The target is an L,D-transpeptidase from Bacillaceae.

Target sequence: MHDSGVLSSEGVGIILGDTVGNQFIIINKAINQLALYERGKLNKVFKVATGKYQSLTPEGKFKIVNKIKNRPYYKGGIPGGDPRNPLGTRWLGLNARGTWGTTYAIHGNNNPSSIGKHVSHGCIRMFNNEVEELYDRITLNTPVVITTSKKNFDSIAVENGFKITETNRGYPPIRSMVNGMLSCSCNCNEC

Starting minibinder sequence: QKYSEAERRFMERQVLQLVRAMNGGERERIRREMRALFGLPDDGDAEFDAIVDRAIDRALRRLAQ

Co-folded model of the target and the binder:
Amino acid sequence: MHDSGVLSSEGVGIILGDTVGNQFIIINKAINQLALYERGKLNKVFKVATGKYQSLTPEGKFKIVNKIKNRPYYKGGIPGGDPRNPLGTRWLGLNARGTWGTTYAIHGNNNPSSIGKHVSHGCIRMFNNEVEELYDRITLNTPVVITTSKKNFDSIAVENGFKITETNRGYPPIRSMVNGMLSCSCNCNEC
Amino acid sequence: QKYSEAERRFMERQVLQLVRAMNGGERERIRREMRALFGLPDDGDAEFDAIVDRAIDRALRRLAQ
Repeated sequence: MHDSGVLSSEGVGIILGDTVGNQFIIINKAINQLALYERGKLNKVFKVATGKYQSLTPEGKFKIVNKIKNRPYYKGGIPGGDPRNPLGTRWLGLNARGTWGTTYAIHGNNNPSSIGKHVSHGCIRMFNNEVEELYDRITLNTPVVITTSKKNFDSIAVENGFKITETNRGYPPIRSMVNGMLSCSCNCNEC
Repeated sequence: QKYSEAERRFMERQVLQLVRAMNGGERERIRREMRALFGLPDDGDAEFDAIVDRAIDRALRRLAQ
């Protein structure tokens, strides 16, 4: 009987207080964004690609179970680090759907125009420079929530049992300061 | 030899990560994950599996220390 933030797959999404593991990741497929939280605060939001169909990218509470620099693409015979490699420069494997970091992941890309779209076969793609940043910042066992939601990241975090600090702000567009509701051409609706 | 030195070192590193993440994990499950990583069939490759088994043994020894 699991009622304290424990995820459906054992050992995923361990929601500890802020005493040890202080990072977690939320991926919202509805907007193709990945949020990194550190020490209870929304630190950075990254654009991602997710599965072409909703069922391809698993939803639930997972964790990072391996990290690989320049993973070779063995099925295609493409070496790690090669610009043609569809996995890009970093691999952050997830324990999803009975697998243990070899099948589902947050990883780079070989086609940057795909980022922000529902085009993958299930993995979460990032720009290579951004997944390199994420790779360097997070540790094994970092919780990862993947969901489709209309709610903002803070609400998703709280619903999944994560502790956050007050005064967390999303990344409001800078245009919100110009009263984008009135004249917003590109981002007034994002506040 | 079917696997280069670099490939064997990569396999050993990945096995160590799996053993840590699965909290020791079952040997056959680790073999299956490693085969999936390399795009190999479920019935595997005897040399591949032998390399993985040795890597599991090394990983378990490291974690026992």

All structures and binding outcomes here are computed predictions, and none has been measured in an experiment.

The first design makes the change A36T in the binder's second helix, where Ala36 only grazes the target's Arg71 and Thr102. The modelled interaction gets stronger. Thr36 rests against Thr102, and the binder's Glu33 trades its packing against that residue for additional hydrogen bonds with it. The larger side chain probably fills space beside this target loop and helps seat Glu33. This design becomes the parent, the best so far and the base for further changes.

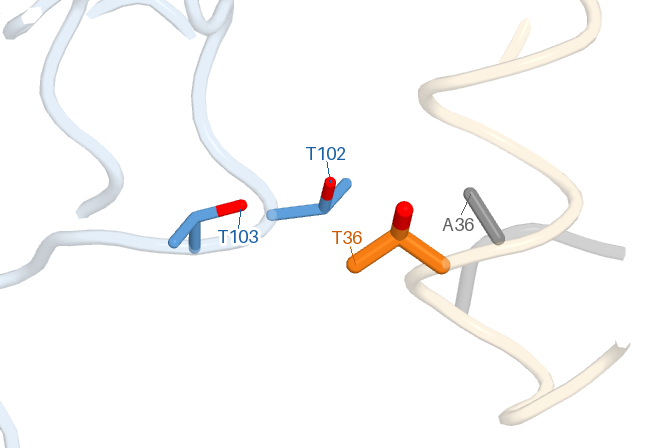
A36T near the target's Thr102 and Thr103, with the old side chain in gray, the new one in orange and target residues in blue. Here and below, any dashes link polar atoms that lie close in one sampled model; the text counts only contacts that most of the models share.

Next comes E33K. The binder's Glu33 lies against the target's Thr99 and Trp100 and hydrogen-bonds to the backbone of Trp100, Gly101 and Thr102, as well as to the Thr102 side chain. Predicted affinity decreases sharply, and the binder can no longer be placed reliably. A carboxylate can accept hydrogen bonds from a loop's backbone NH groups, whereas lysine's amine only donates, so the change likely removes an anchor. Glu33 stays.

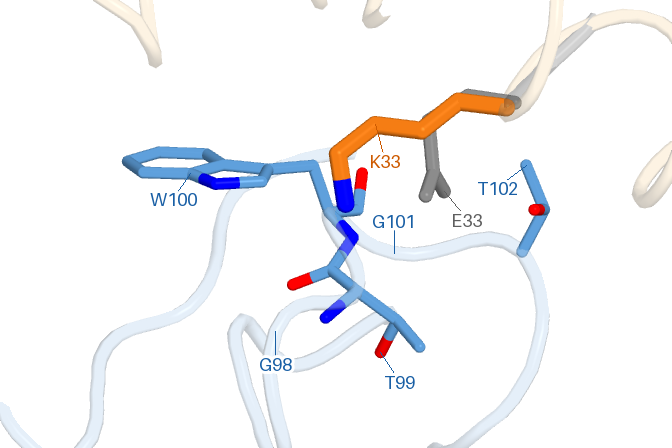
E33K laid onto the parent's pose, beside the target loop from Gly98 to Thr102.

Q14N shortens a side chain in the first helix that touches Ile68, on a target strand. The design ranks higher than the parent. Asn14 touches the same residue, so the contacts do not explain the gain, though a shorter amide may have less flexibility to lose on binding. Q14N is carried forward.

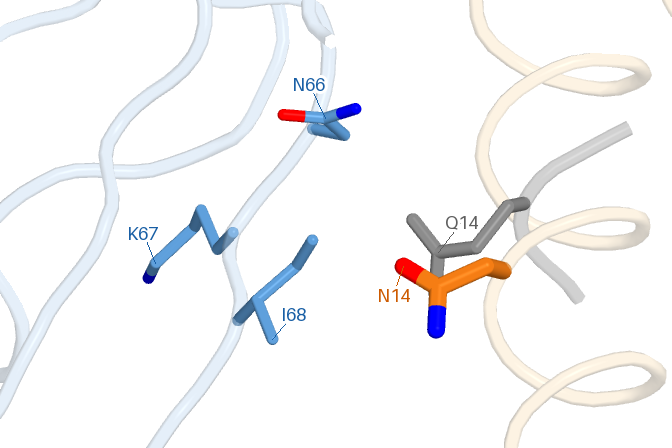
Q14N alongside the target's Asn66, Lys67 and Ile68.

E33R puts arginine in place of the glutamate that hydrogen-bonds to the target's Trp100, Gly101 and Thr102. The change is predicted to destabilize the complex severely, and no dependable binding mode emerges. Arginine is a versatile hydrogen-bond donor, but like lysine it is positive and cannot serve as the acceptor this loop appears to need. The parent is kept.

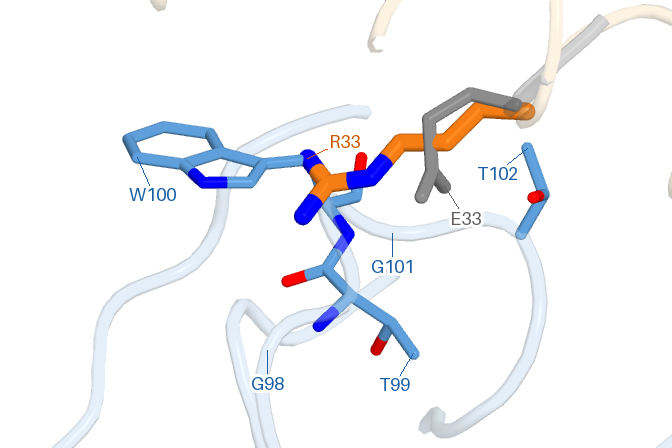
E33R superimposed on the parent's pose, with target residues Gly98 to Thr102.

In the binder's third helix, L63I replaces a leucine that has no consistent contact with the target. The ranking is essentially unchanged. Ile63 makes no lasting contact either, as might be expected of a conservative swap away from the interface. The change is not adopted.

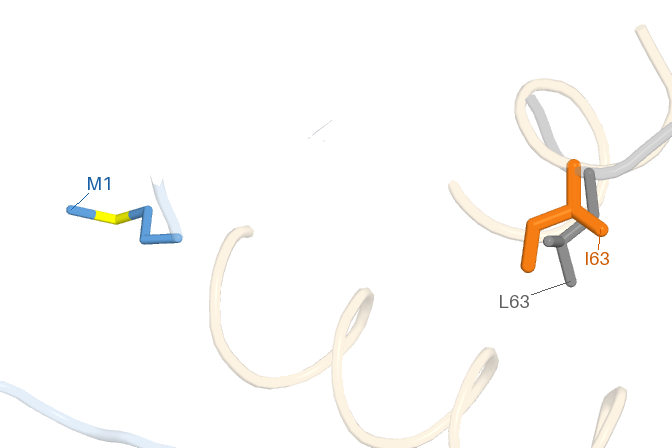
L63I, shown with the target's Met1.

The next design combines R29Q and I51L. Arg29, in the second helix, leans on the target's Trp100, while Ile51, in the third, has no regular contact with the target. Predicted affinity increases. Gln29 keeps the Trp100 contact and adds a hydrogen bond to the backbone of the target's Gly98, and Leu51 stays out of the interface. The new bond is a plausible source of the gain, but neither change is tested alone. Both enter the parent.

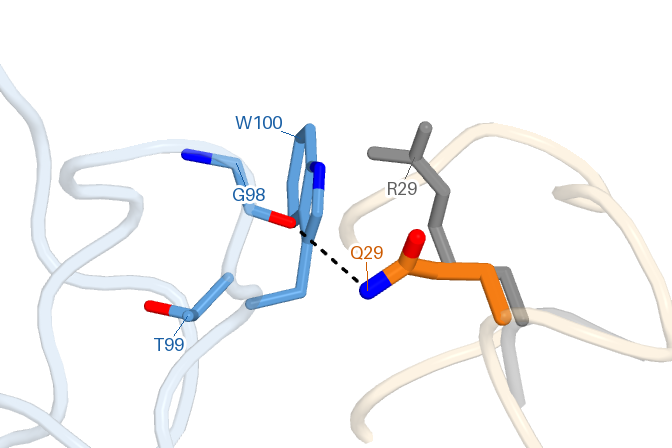
R29Q next to the target's Gly98, Thr99 and Trp100.

N14F and E33S are made together. Asn14 sits against the target's Ile68, and Glu33 hydrogen-bonds to Trp100 and Thr102. This design ranks far lower, with no trustworthy placement of the binder. Serine is probably too short to reach across and replace the carboxylate's bonds, and phenylalanine may crowd the strand, although the two effects cannot be separated. Neither change is kept.

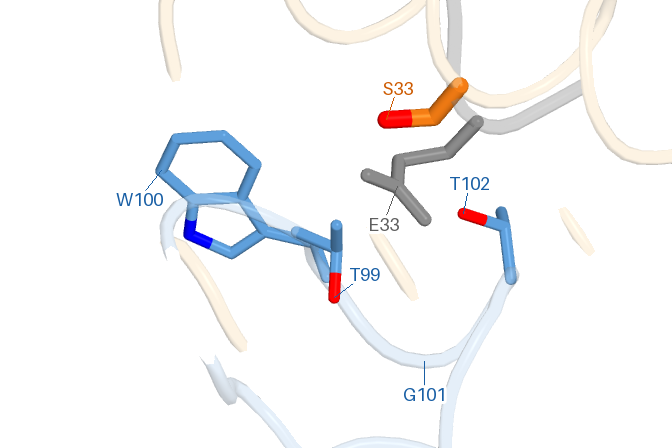
E33S facing the target's Thr99, Trp100, Gly101 and Thr102.

M22I changes a first-helix methionine that lies against the target's Trp100. The modelled interaction gets weaker. Ile22 still touches the tryptophan, but the binder's Gln29 loses its hydrogen bond to Gly98. Flexible, unbranched methionine may mould to the indole ring in a way that isoleucine, branched close to the backbone, cannot. Met22 remains.

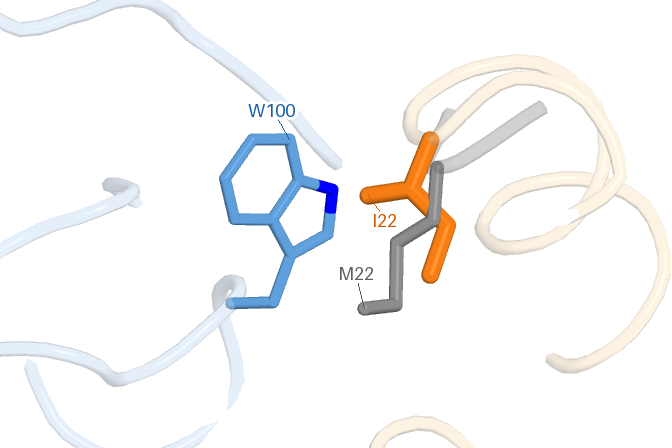
M22I beside the target's Trp100.

Another design pairs L37I with G39F. Leu37, in the second helix, contacts the target's Arg71 and Thr102, and Gly39, in the following loop, just brushes Tyr74. The pair is predicted to destabilize the complex. Ile37 keeps Thr102 but exchanges Arg71 for Tyr74, Phe39 settles against Tyr74 and Lys75 on a target helix, and Glu33 adds packing against Thr102. The added contacts may not make up for the loss at Arg71, but this design alone cannot show which change is responsible. The parent stands.

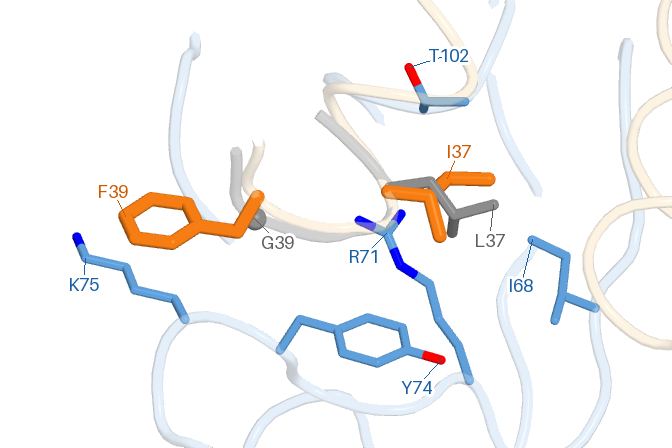
L37I and G39F among the target's Ile68, Arg71, Tyr74, Lys75 and Thr102.

L18N and E33P follow as a pair. Leu18, in the first helix, touches the target's Trp100, and Glu33 is bonded to the loop that carries it. Predicted affinity decreases steeply, and the binder's position becomes uncertain. Asparagine puts a polar group where a hydrophobic one met the ring, while proline lacks a carboxylate and tends to distort a helix. Either could contribute, and both are discarded.

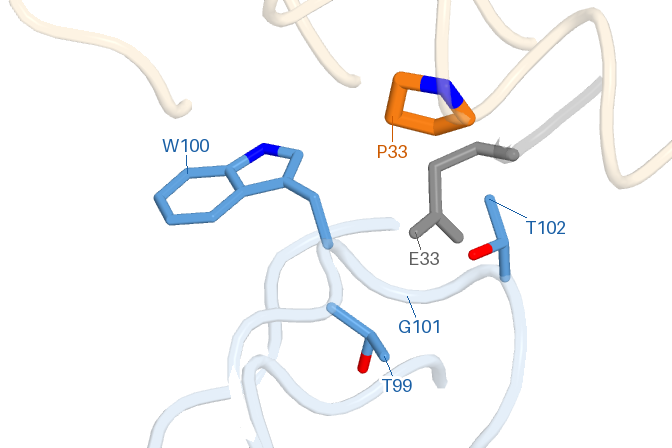
E33P with the target's Thr99, Trp100, Gly101 and Thr102.

L37I is now made by itself, again replacing the leucine that meets the target's Arg71 and Thr102. The design ranks far below the parent. Ile37 once more touches Tyr74 and Thr102 but not Arg71, even as the binder's Glu7 and Phe10 pick up contacts with Tyr74. Leucine branches farther from the backbone, which probably lets it reach Arg71 and also suits a helix better. Since the loss is smaller when G39F is present, Phe39 seems to offset some of it. Leu37 is retained.

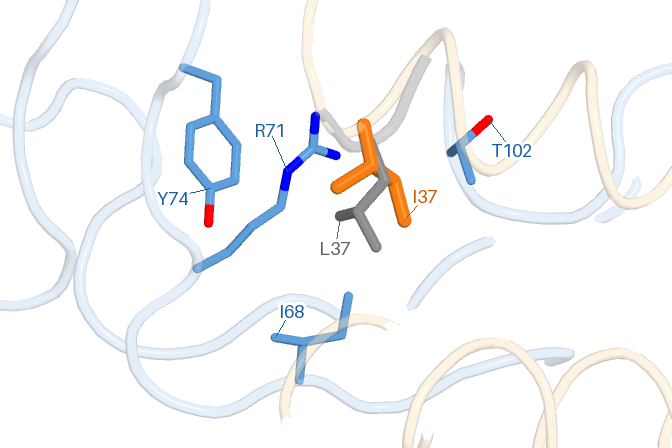
L37I with the target's Ile68, Arg71, Tyr74 and Thr102.

Two first-helix changes come next, E7D and A21I. Glu7 makes only glancing contact with the target's Tyr74, and Ala21 touches Val65. The modelled interaction gets stronger. Asp7 lies against Tyr74 and hydrogen-bonds to it, and the binder's Phe10 gains contact with the same tyrosine. Ile21 spans the target's Val65, Trp100 and Leu140, while the binder's Leu18 loses touch with Trp100. Both the new hydrogen bond and better filling of a hydrophobic patch could help, so the credit cannot be divided here. This design becomes the parent.

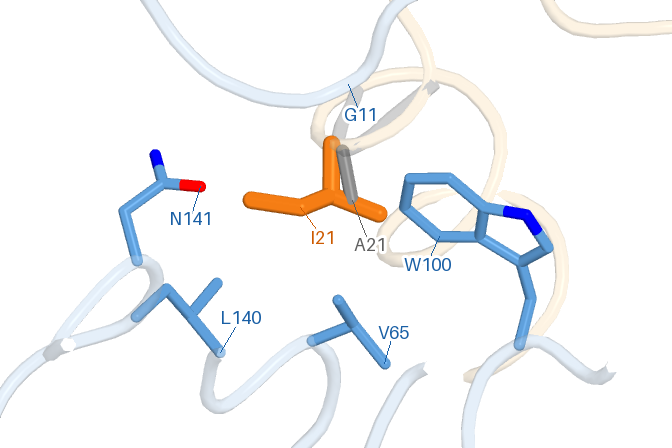
A21I, with the old binder laid onto the new pose, near the target's Gly11, Val65, Trp100, Leu140 and Asn141.

I21F enlarges the side chain that sits among the target's Val65, Trp100 and Leu140. Predicted affinity decreases. Phe21 keeps Val65 and Leu140 and reaches Asn141, but gives up Trp100. Elsewhere on the binder, Asn14 leaves Ile68, Gln17 loses its hydrogen bond to the Lys67 backbone, and Gln29 comes away from Trp100. The rigid ring appears too bulky for the patch, loosening the fit around it. Ile21 stays.

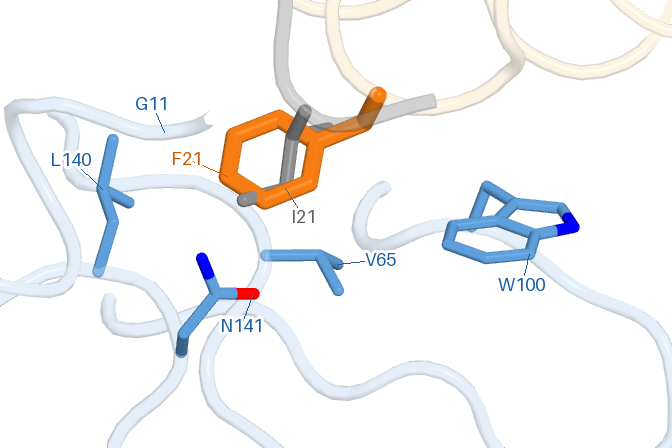
I21F surrounded by the target's Gly11, Val65, Trp100, Leu140 and Asn141.

E33P is tried alone, removing the glutamate that hydrogen-bonds along the target's Trp100, Gly101 and Thr102. The modelled interaction gets much weaker, and the binder shifts on the target. Pro33 touches Trp100 and Thr102 and keeps a hydrogen bond to Thr102 through its own backbone, but the glutamate's side-chain bonds are gone. The binder's Gln29 also loses both Gly98 and Trp100, while Gln17 gains packing against Lys67. Simple contact with the loop is apparently no substitute for the carboxylate, and helix strain may add to the cost. The change is dropped.

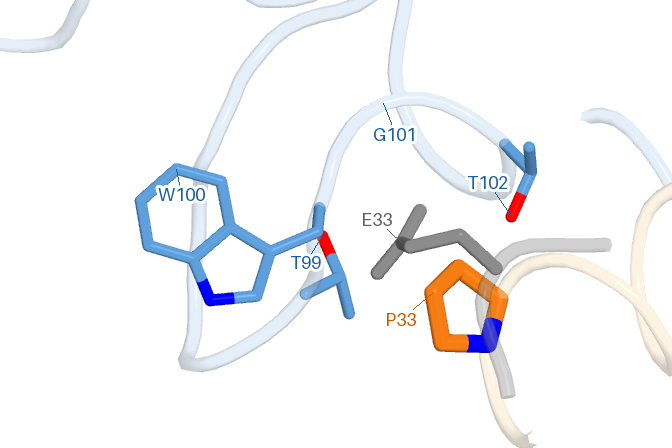
E33P against the target loop from Thr99 to Thr102.

Q17V replaces a first-helix glutamine that rests on the target's Asn66 and hydrogen-bonds to the backbone of Lys67. Predicted affinity stays about level. Val17 keeps the Asn66 contact but cannot form the hydrogen bond, and the binder's Asn14 loses contact with Ile68. These interactions may add little, or valine's packing may compensate for them. With no clear gain, the parent keeps Gln17.

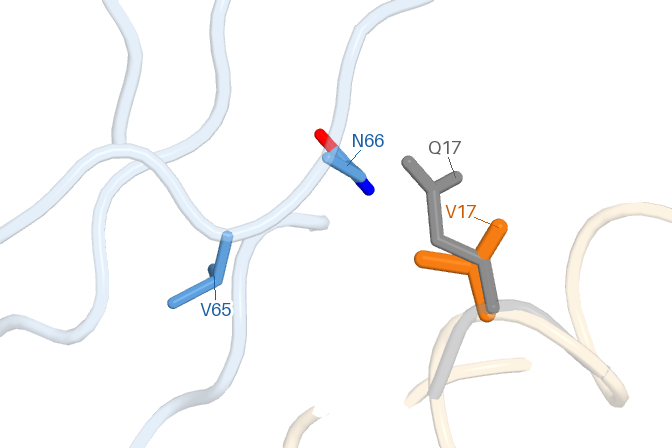
Q17V, with the old binder laid onto the new pose, beside the target's Val65 and Asn66.

I21A restores the starting alanine where isoleucine contacts the target's Val65, Trp100 and Leu140, leaving Asp7 in place. The design ranks lower. Ala21 reaches only Val65, and although the binder's Leu18 returns to Trp100, that does not seem to cover the loss. This reversal shows that Ile21 contributes in its own right, probably by filling space that a methyl group leaves empty. The isoleucine is kept.

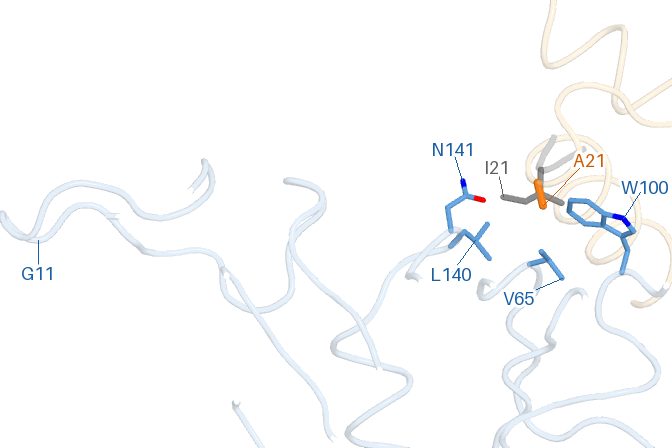
I21A with the target's Gly11, Val65, Trp100, Leu140 and Asn141.

A64L alters a third-helix alanine that has no persistent contact with the target. The modelled interaction is about as strong as before. Leu64 does not engage the target either, so its extra hydrophobic surface presumably goes unused. The parent is unchanged.

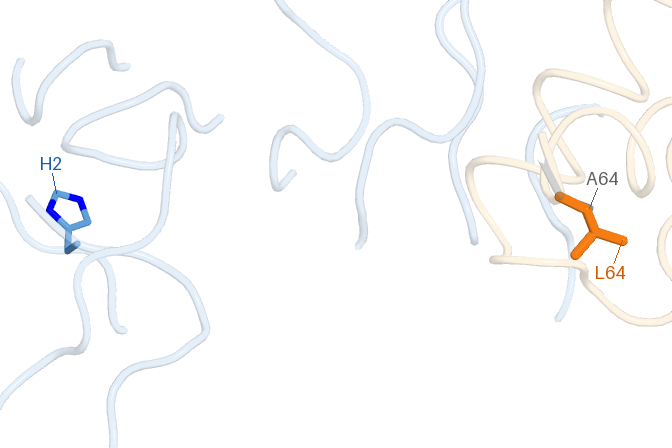
A64L, shown with the target's His2.

I21K introduces a positive charge where isoleucine meets the target's Val65, Trp100 and Leu140. The change is predicted to destabilize the complex greatly. Lys21 holds on to Leu140 alone, and the binder's Leu18 again touches Trp100. A charged amine is costly to bury among nonpolar groups, which probably keeps lysine from filling the patch. Ile21 is retained.

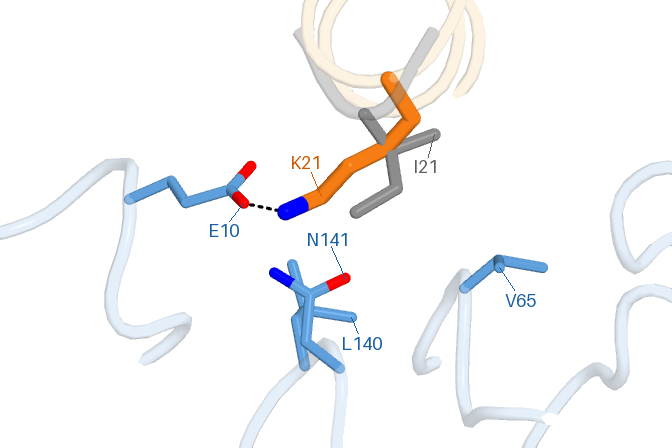
I21K, with the old binder laid onto the new pose, near the target's Glu10, Val65, Leu140 and Asn141.

The best design overall carries E7D, Q14N, A21I, R29Q, A36T and I51L. It ranks far higher than the starting binder, and its interface is predicted with confidence.

Final sequence: QKYSEADRRFMERNVLQLVRIMNGGEREQIRREMRTLFGLPDDGDAEFDALVDRAIDRALRRLAQ

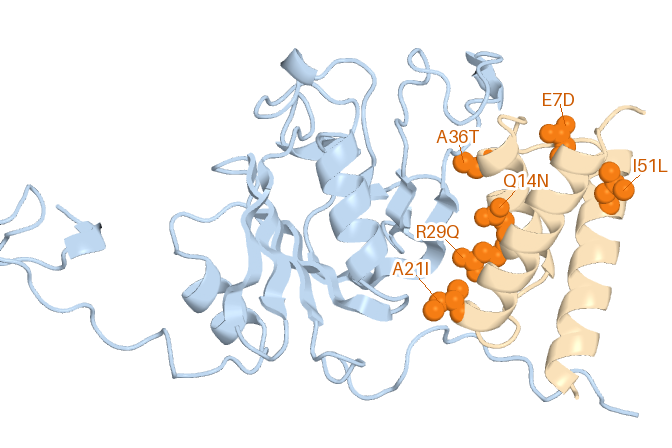
The whole final complex, with the target in pale blue, the binder in pale orange and side chains that differ from the start as orange spheres.

Against this target, the predictions favor a binder whose first two helices grip the loop from Gly98 to Thr102 and the surfaces beside it. The clearest preference is for glutamate at binder position 33, where it hydrogen-bonds along that loop. Lysine, arginine and proline each cause a large predicted loss there, as does serine in combination with N14F. On either side, the favored residues are Thr36, against the target's Thr102, and Gln29, bonded to the Gly98 backbone, though the glutamine is assessed only together with I51L.

At the hydrophobic contacts, the predictions are sensitive to shape. Binder position 21 does best with a medium-sized nonpolar side chain, isoleucine, between the target's Val65, Trp100 and Leu140. Alanine seems too small, phenylalanine too large, and charged lysine fares worst. Methionine is preferred at position 22, against Trp100, and leucine at position 37, against Arg71 and Thr102, with isoleucine best avoided at both.

Along the target's strand, the short amide of the binder's Asn14 is favored over glutamine beside Ile68, while position 17 accepts glutamine or valine. The target's Tyr74 is met by the binder's Asp7, Phe10 and Phe38, whose individual contributions remain untested. The changes tried at positions 63 and 64, away from the interface, make little predicted difference. Above all, the predictions favor keeping the carboxylate at the loop, fitting nonpolar side chains closely around Trp100, and leaving charge out of the Val65 and Leu140 patch.